Mutating a minibinder against a glyoxalase-family protein

The starting design is a 94-residue minibinder that lies along the first strand of its target, a glyoxalase/bleomycin resistance protein/dioxygenase from Oceanithermus.

Target sequence: MKLGFTILFARDLGPLKAFYKDAVGFRAGAEYPEWVEFDTGPAKLALHQAGPDDPETRGVGLFFTVDNVDALVRRLAERGLEPQTAPVDQDFGFRTVAYTDPLGNRVEFGEPLAP

Starting design: GFSETVPITGPVTFTFKDDGDTITVDIYPDYDEDELVVQAYVNGELEARITLPPTPSKVTLMFLDDDGVINVTVVNDDDEGDLSKYKAIVVERR

In silico complex, binder last:
């Protein structure tokens, strides 16, 4: 047993796909009109079209590990993305930065700090 | 399938045992004044940590078909506060 997917829901997948694939640079796996999955680690991020009676995913906080937060910030700035705040060394052993996706979800990236 | 809405009146853990099918856990935060954290454990290993908004939303965790035990824990990350303000986490097994 393992977590296979964390699934976000949107009426229109286009803006989320542009954010996660084109701006952040996640590698896309299967892509269909109603479903996009990304190779984001052991558990994959996926986007699913929300039905008319389902809520969209809004205001959720997600966390991804990266090798270098400062390099990520520079790369995303070149693509027109600005973080919520400057990167910070956290007392739980990560240097973190957060962005806001098109639906208002907080997307946090963390680089492990050396012991 | 199975569907259960569980009122939350304090820190709580939901436990699911996989019987060979894919397990889908739909999380519908309703209302809370504080940020809450959902932690999903599979066989004792933390596999997801999600911060929940104080407004209606939906996020889904899909667990792959394999034998095991899933624990979904809801805790208050910012204080030891009042979880009684959440109306439900809807759990759906398919």
């Amino acid at each position: 047993m393992k977590l296979g997917f964390t699934i976000l829901f949107a009426r229109d997948l286009g803006p989320l796909k542009a954010f996660y694939k084109d701006a952040v640079g996640f590698r896309a796996g299967a892509e269909y009109p109603e479903w996009v999955e990304f190779d984001t680690g052991p558990a994959k991020l996926a986007l699913h079209q929300a039905g008319p009676d389902d809520p969209e995913t809004r205001g959720v906080g997600l966390f991804f590990t990266v090798d270098n937060v400062d390099a990520l910030v520079r790369r995303l700035a070149e693509r027109g993305l600005e973080p919520q705040t400057a990167p910070v060394d956290q007392d739980f052993g990560f240097r973190t930065v957060a962005y806001t996706d098109p639906l208002g979800n907080r997307v946090e990236f963390g680089e492990p700090l050396a012991p | 399938g199975f569907s259960e809405t569980v009122p939350i009146t304090g820190p709580v853990t939901f436990t699911f045992k996989d019987d060979g099918d894919t397990i889908t856990v739909d999380i519908y935060p309703d209302y809370d004044e504080d940020e809450l954290v959902v932690q999903a454990y599979v066989n004792g290993e933390l596999e997801a940590r999600i911060t929940l908004p104080p407004t209606p939303s939906k996020v889904t965790l899909m667990f792959l078909d394999d034998d095991g035990v899933i624990n979904v824990t809801v805790v208050n990350d910012d204080d030891e506060g009042d979880l009684s303000k959440y109306k439900a986490i809807v759990v759906e097994r398919r």

The binder's sixth strand pairs with the target through backbone hydrogen bonds: T60 with target I7, M62 with target G4 and F5, and L64 with target K2. On the binder's fifth strand, T51 bonds to target G61, while nearby K58 forms a salt bridge with target D54. Residues belong to the binder unless marked as the target's.

All structures and effects on binding here are a model's predictions, not measurements. Each mutant is made from the reference, the best design so far, and compared with it.

The first mutant carries S3T + L64M, and the predicted outcome is a decline in binding. S3 has no steady target contact, whereas L64 rests against target K2 and G4. The model cannot place the mutant reliably, so neither of these mild substitutions can be singled out.

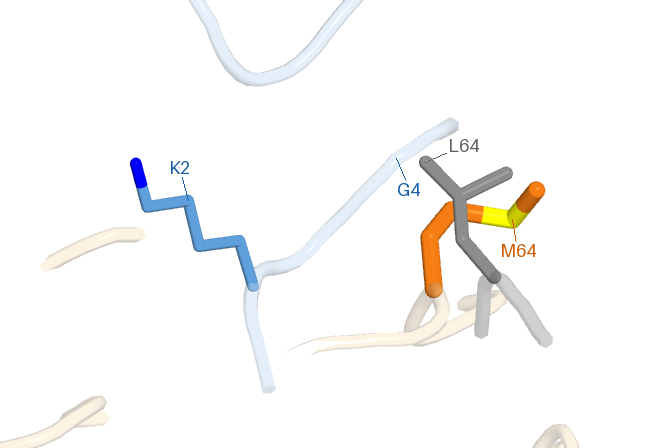
L64M beside target K2 and G4, with the old side chain gray, the new one orange and target residues blue. Throughout, dashed lines are the polar contacts of just the one model drawn; the description keeps to bonds found in a majority of the models.

When I23F + E47D + M62I is applied, binding should weaken. In the reference, I23 grazes target M1, E47 hydrogen-bonds to the backbone of target L3, and M62 lies against target F5 and I7. Aspartate has a shorter reach, and isoleucine branches close to the backbone. Either could matter, but the mutant's position is too uncertain to tell.

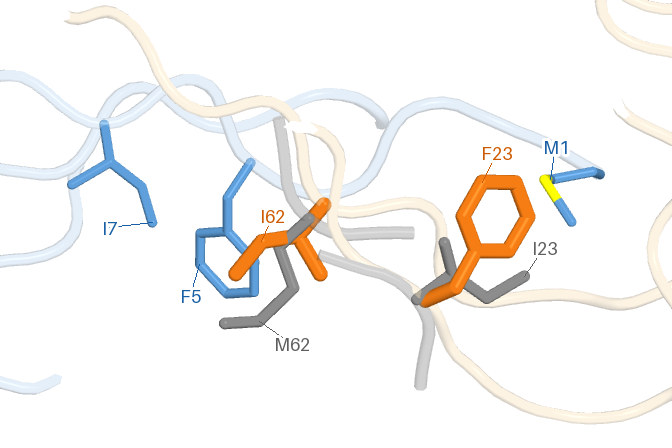
M62I and I23F with target M1, F5 and I7.

The model estimates that M62I + L64V diminishes binding, and again it finds no dependable arrangement. Both new residues generally favor strands, yet their compact side chains may not cover the stretch from target K2 to I7 as the originals do.

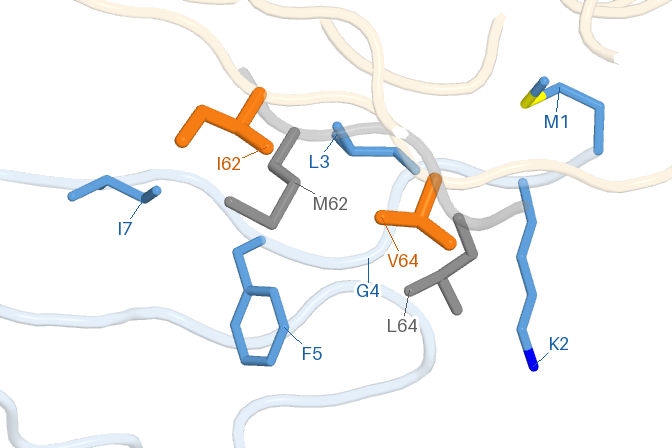
M62I and L64V, laid onto the reference pose, with target M1 through F5 and I7.

With F63W + L64F, the predicted outcome is a decline. F63 sits against target M1 and L3, next to L64 on the pairing strand. Larger rings might crowd this junction, though the mutant's placement is too doubtful to show it.

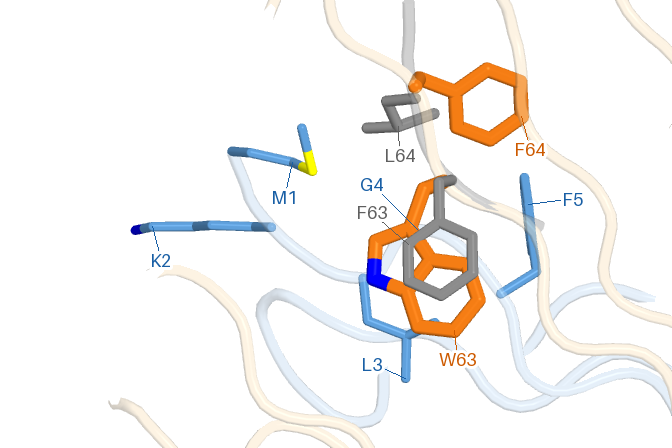
F63W and L64F with target M1 through F5.

When E4L + K87E is applied, binding should strengthen greatly, and this mutant becomes the reference. Neither position, on the first and eighth strands, touches the target steadily before or after. Elsewhere, D21 and T51 gain hydrogen bonds to the backbones of target M1 and G61, respectively, and I50 meets target L62. Y28 leaves target P55, V42 leaves target M1, and E47 loses its hydrogen bond to target L3. The effect appears indirect, perhaps through how the binder's own sheets settle, and cannot be credited to either mutation alone.

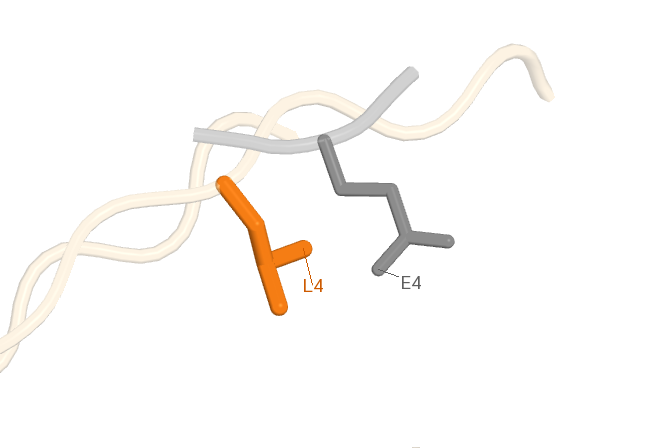
E4L, with no target residue near enough to be drawn.

The model estimates that E47G + R49L + F63H sharply diminishes binding. In the reference, E47 touches target L3, R49 skims target G61, and F63 covers target M1, K2 and L3. The mutant has no trustworthy placement. Glycine removes a side chain and histidine is smaller and more polar than phenylalanine, so target L3 plausibly loses cover.

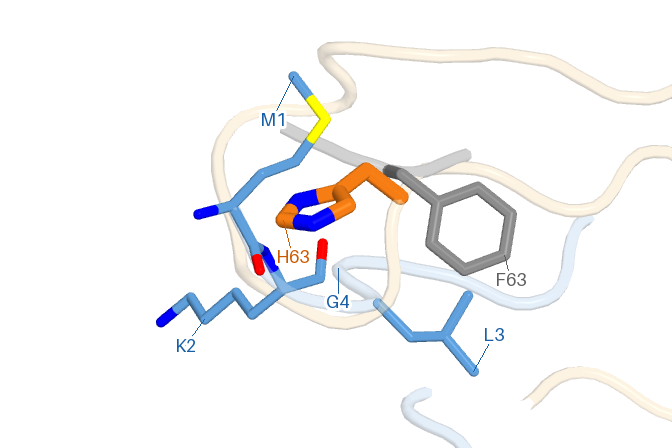
F63H, laid onto the reference pose, with target M1 through G4.

For E47Y + T51Q + R94V, the predicted outcome is essentially no change, and the reference stays. Tyrosine takes over the contact with target L3. Q51 keeps the backbone pairing with target G61 but lacks threonine's additional hydrogen bond, and V94 gives up a faint contact with target M1. These positions seem tolerant, unless gains and losses cancel.

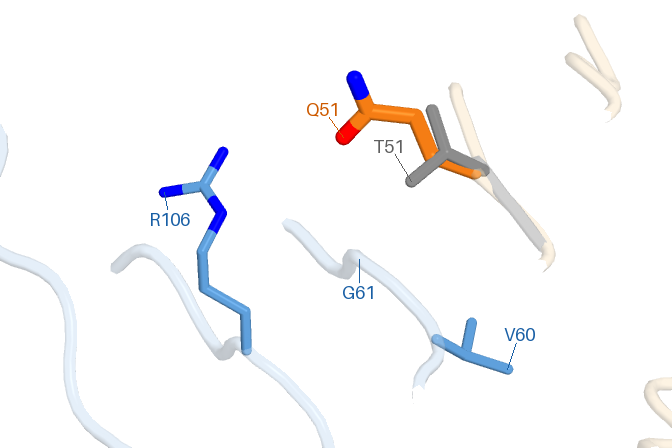
T51Q with target V60, G61 and R106.

When S57W + M62W is applied, binding should weaken severely. The small S57 hydrogen-bonds to the backbone of target R58, and M62 fits against target F5 and I7. Tryptophan removes the serine hydroxyl and adds rigid bulk at both sites, which may be why the model cannot settle on a complex.

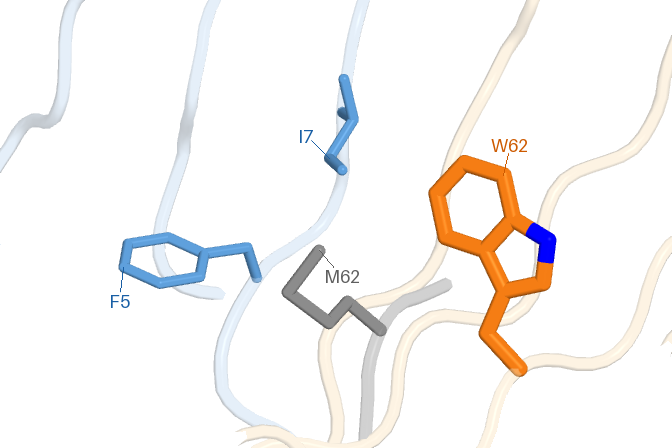
M62W, laid onto the reference pose, with target F5 and I7.

The model estimates that A48Q + F63Q greatly diminishes binding. A48 only brushes target L3, while F63 lies across target M1 through L3. The mutant's position is unresolved, but polar amides would be poor partners for those methionine and leucine side chains.

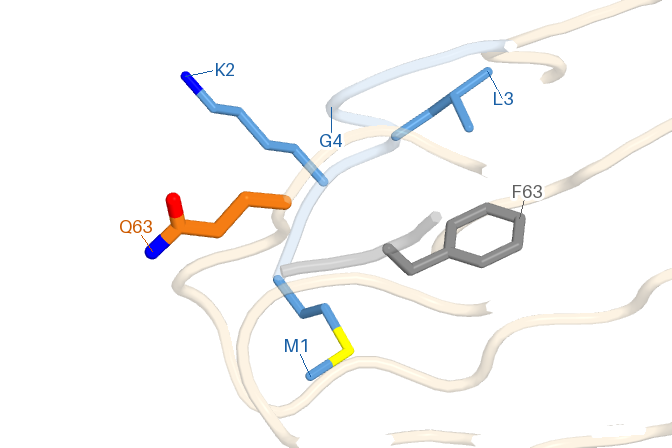
F63Q, laid onto the reference pose, with target M1 through G4.

With L61V + L64K, the predicted outcome is a decline. L61 rests on target L3 and T6, whereas the shorter valine only grazes target L3 and F5. K64 keeps the backbone bond to target K2 and the contact with target G4, but loses target F5. The strands still pair, so thinner nonpolar contact is the likely cost.

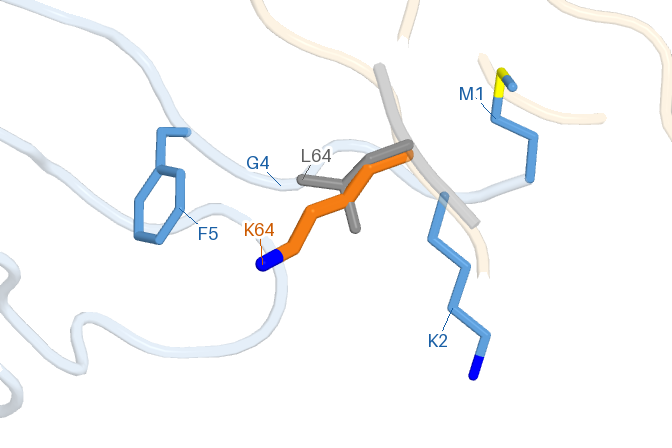
L64K with target M1, K2, G4 and F5.

When L61Y + F63Y + D77S is applied, binding should weaken markedly. Y61 still meets target L3 and T6, and Y63 keeps target M1 and L3 while losing K2. In a binder loop, S77 retains only a trace of aspartate's contact with target P55. These modest changes hardly explain so large a drop, though burying tyrosine hydroxyls could be costly.

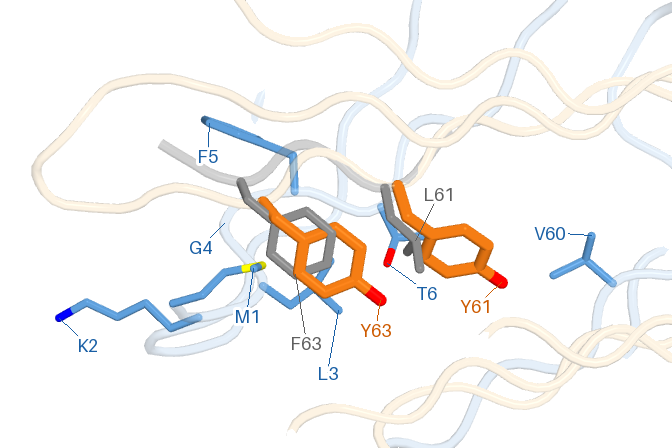
F63Y and L61Y with target M1 through T6 and V60.

The model estimates that E47D + V59I leaves binding about the same, so neither mutation is kept. Isoleucine makes firmer contact with target T6 and L8 than valine does, while the shortened D47 nearly loses target L3. The two effects may offset each other, or both may be small.

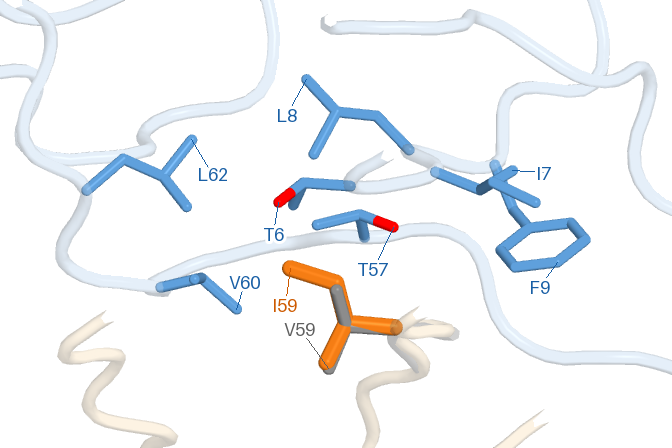
V59I with target T6 through F9, T57, V60 and L62.

For S57L + D77E, the predicted outcome is a steep decline. Leucine has no hydroxyl to offer the backbone of target R58, and glutamate lengthens the residue beside target P55. No reliable complex emerges. Together with the S57W mutant, this hints that position 57 suits a small polar residue, although neither mutant isolates it.

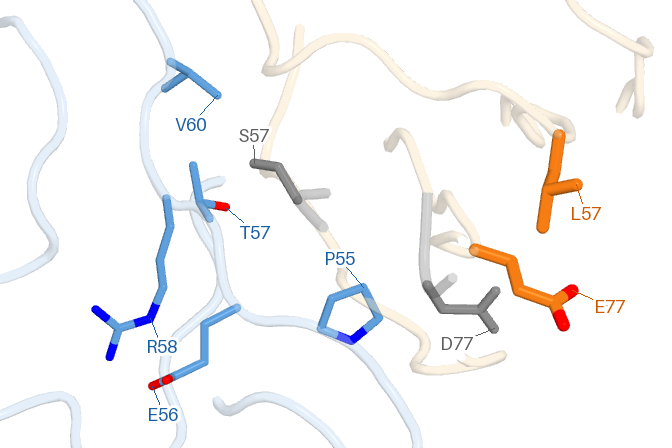
S57L and D77E, laid onto the reference pose, with target P55 through R58 and V60.

When L52F + L64D is applied, binding should weaken substantially. F52 keeps leucine's contact with target V60. D64 holds the backbone pairing and adds a hydrogen bond to target K2, but trades target G4 and F5 for M1 and K2. Elsewhere, V42 meets target M1, and E47 and S57 gain bonds to target L3 and E56, respectively. Meanwhile, D21 and I23 lose target M1, and T51 loses its additional bond to target G61. The new polar contacts apparently do not repay these losses.

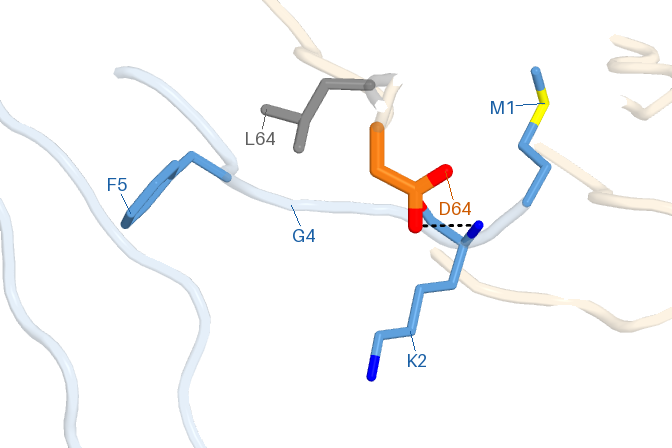
L64D with target M1, K2, G4 and F5.

The model estimates that M62Q + L64E strongly diminishes binding, and it cannot place this mutant with any certainty. Both original side chains touch target F5, and M62 also reaches target I7. An amide and a carboxylate would probably give up favorable contact with water for little return on this nonpolar patch.

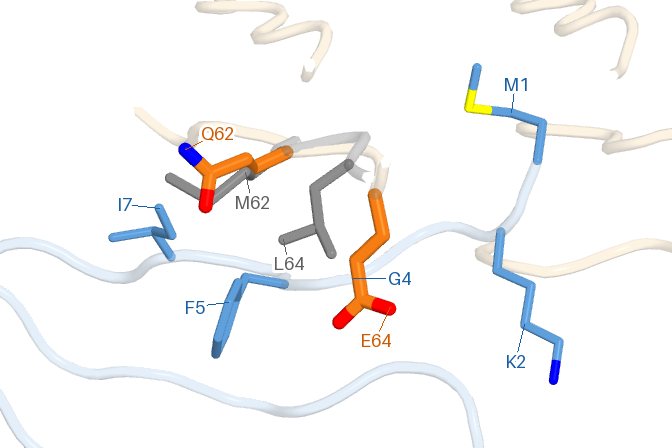
M62Q and L64E with target M1, K2, G4, F5 and I7.

With Y31K + E47Q + L64M, the predicted outcome is an improvement, and this mutant becomes the reference. Loop position 31 has no steady target contact either way. Q47 still touches target L3, now without a charge, and M64 preserves the bond to target K2 and the contacts with target G4 and F5. These unchanged contacts do not explain the gain. L64M also appears in the first mutant, so its outcome seems to depend on the accompanying mutations.

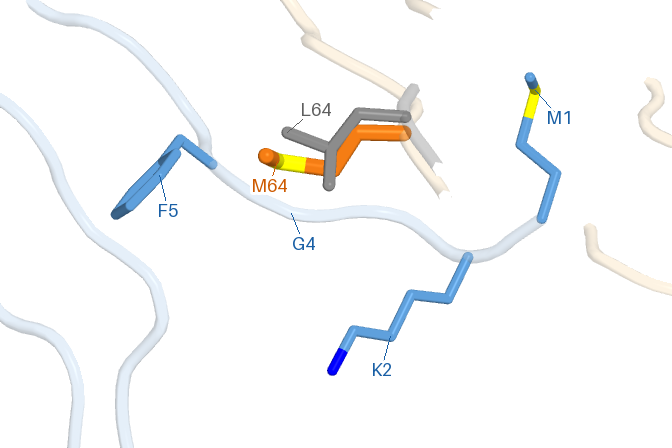
L64M with target M1, K2, G4 and F5.

When T51E + L61R + F63M is applied, binding should weaken sharply. Glutamate removes the threonine hydroxyl near target G61, arginine brings a charge to the site facing target L3 and T6, and methionine replaces the ring over target M1 through L3. Any of these could contribute, since the model gives no firm picture of the complex.

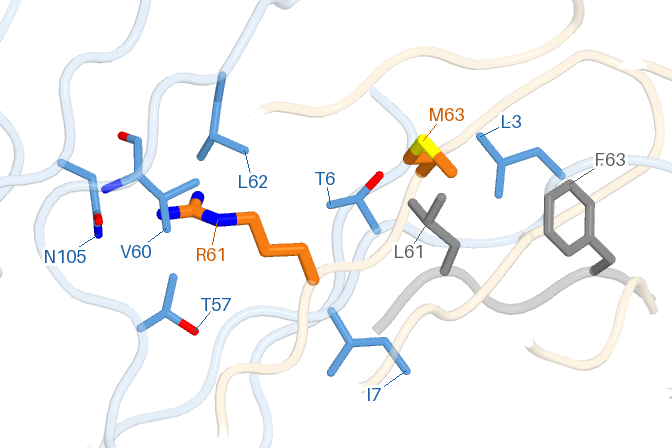
F63M and L61R, laid onto the reference pose, with target L3, T6, I7, T57, V60, L62 and N105.

The best design overall carries E4L + Y31K + E47Q + L64M + K87E. It is predicted to bind far better than the starting design, and the model is confident of its interface.

Final design: GFSLTVPITGPVTFTFKDDGDTITVDIYPDKDEDELVVQAYVNGELQARITLPPTPSKVTLMFMDDDGVINVTVVNDDDEGDLSKYEAIVVERR

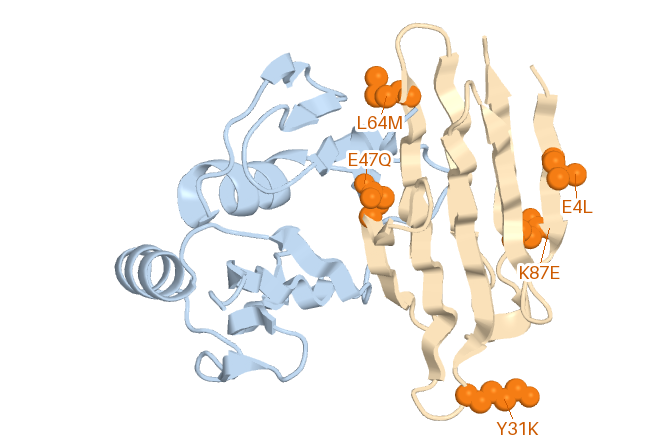
The final complex, with the target pale blue, the binder pale orange and side chains that differ from the start as orange spheres.

Against this target, the predictions favor a binder strand that pairs with target K2 through I7 and covers it with nonpolar side chains. That means leucine at 61 and phenylalanine at 63 around target L3, methionine at 62 against target F5 and I7, and methionine or leucine at 64 over target G4 and F5. Alongside, the best design keeps T60 paired with target I7, T51 with target G61, the small S57 bonded to target R58, and K58 bridging to target D54. Position 47 accepts varied side chains, and mutations away from the interface are worth exploring.

The predictions argue against charged or polar residues, larger rings and short branched side chains at positions 61 through 64, and against bulky nonpolar residues at 57. Because every mutant combines mutations, these preferences are inferences from patterns rather than isolated effects.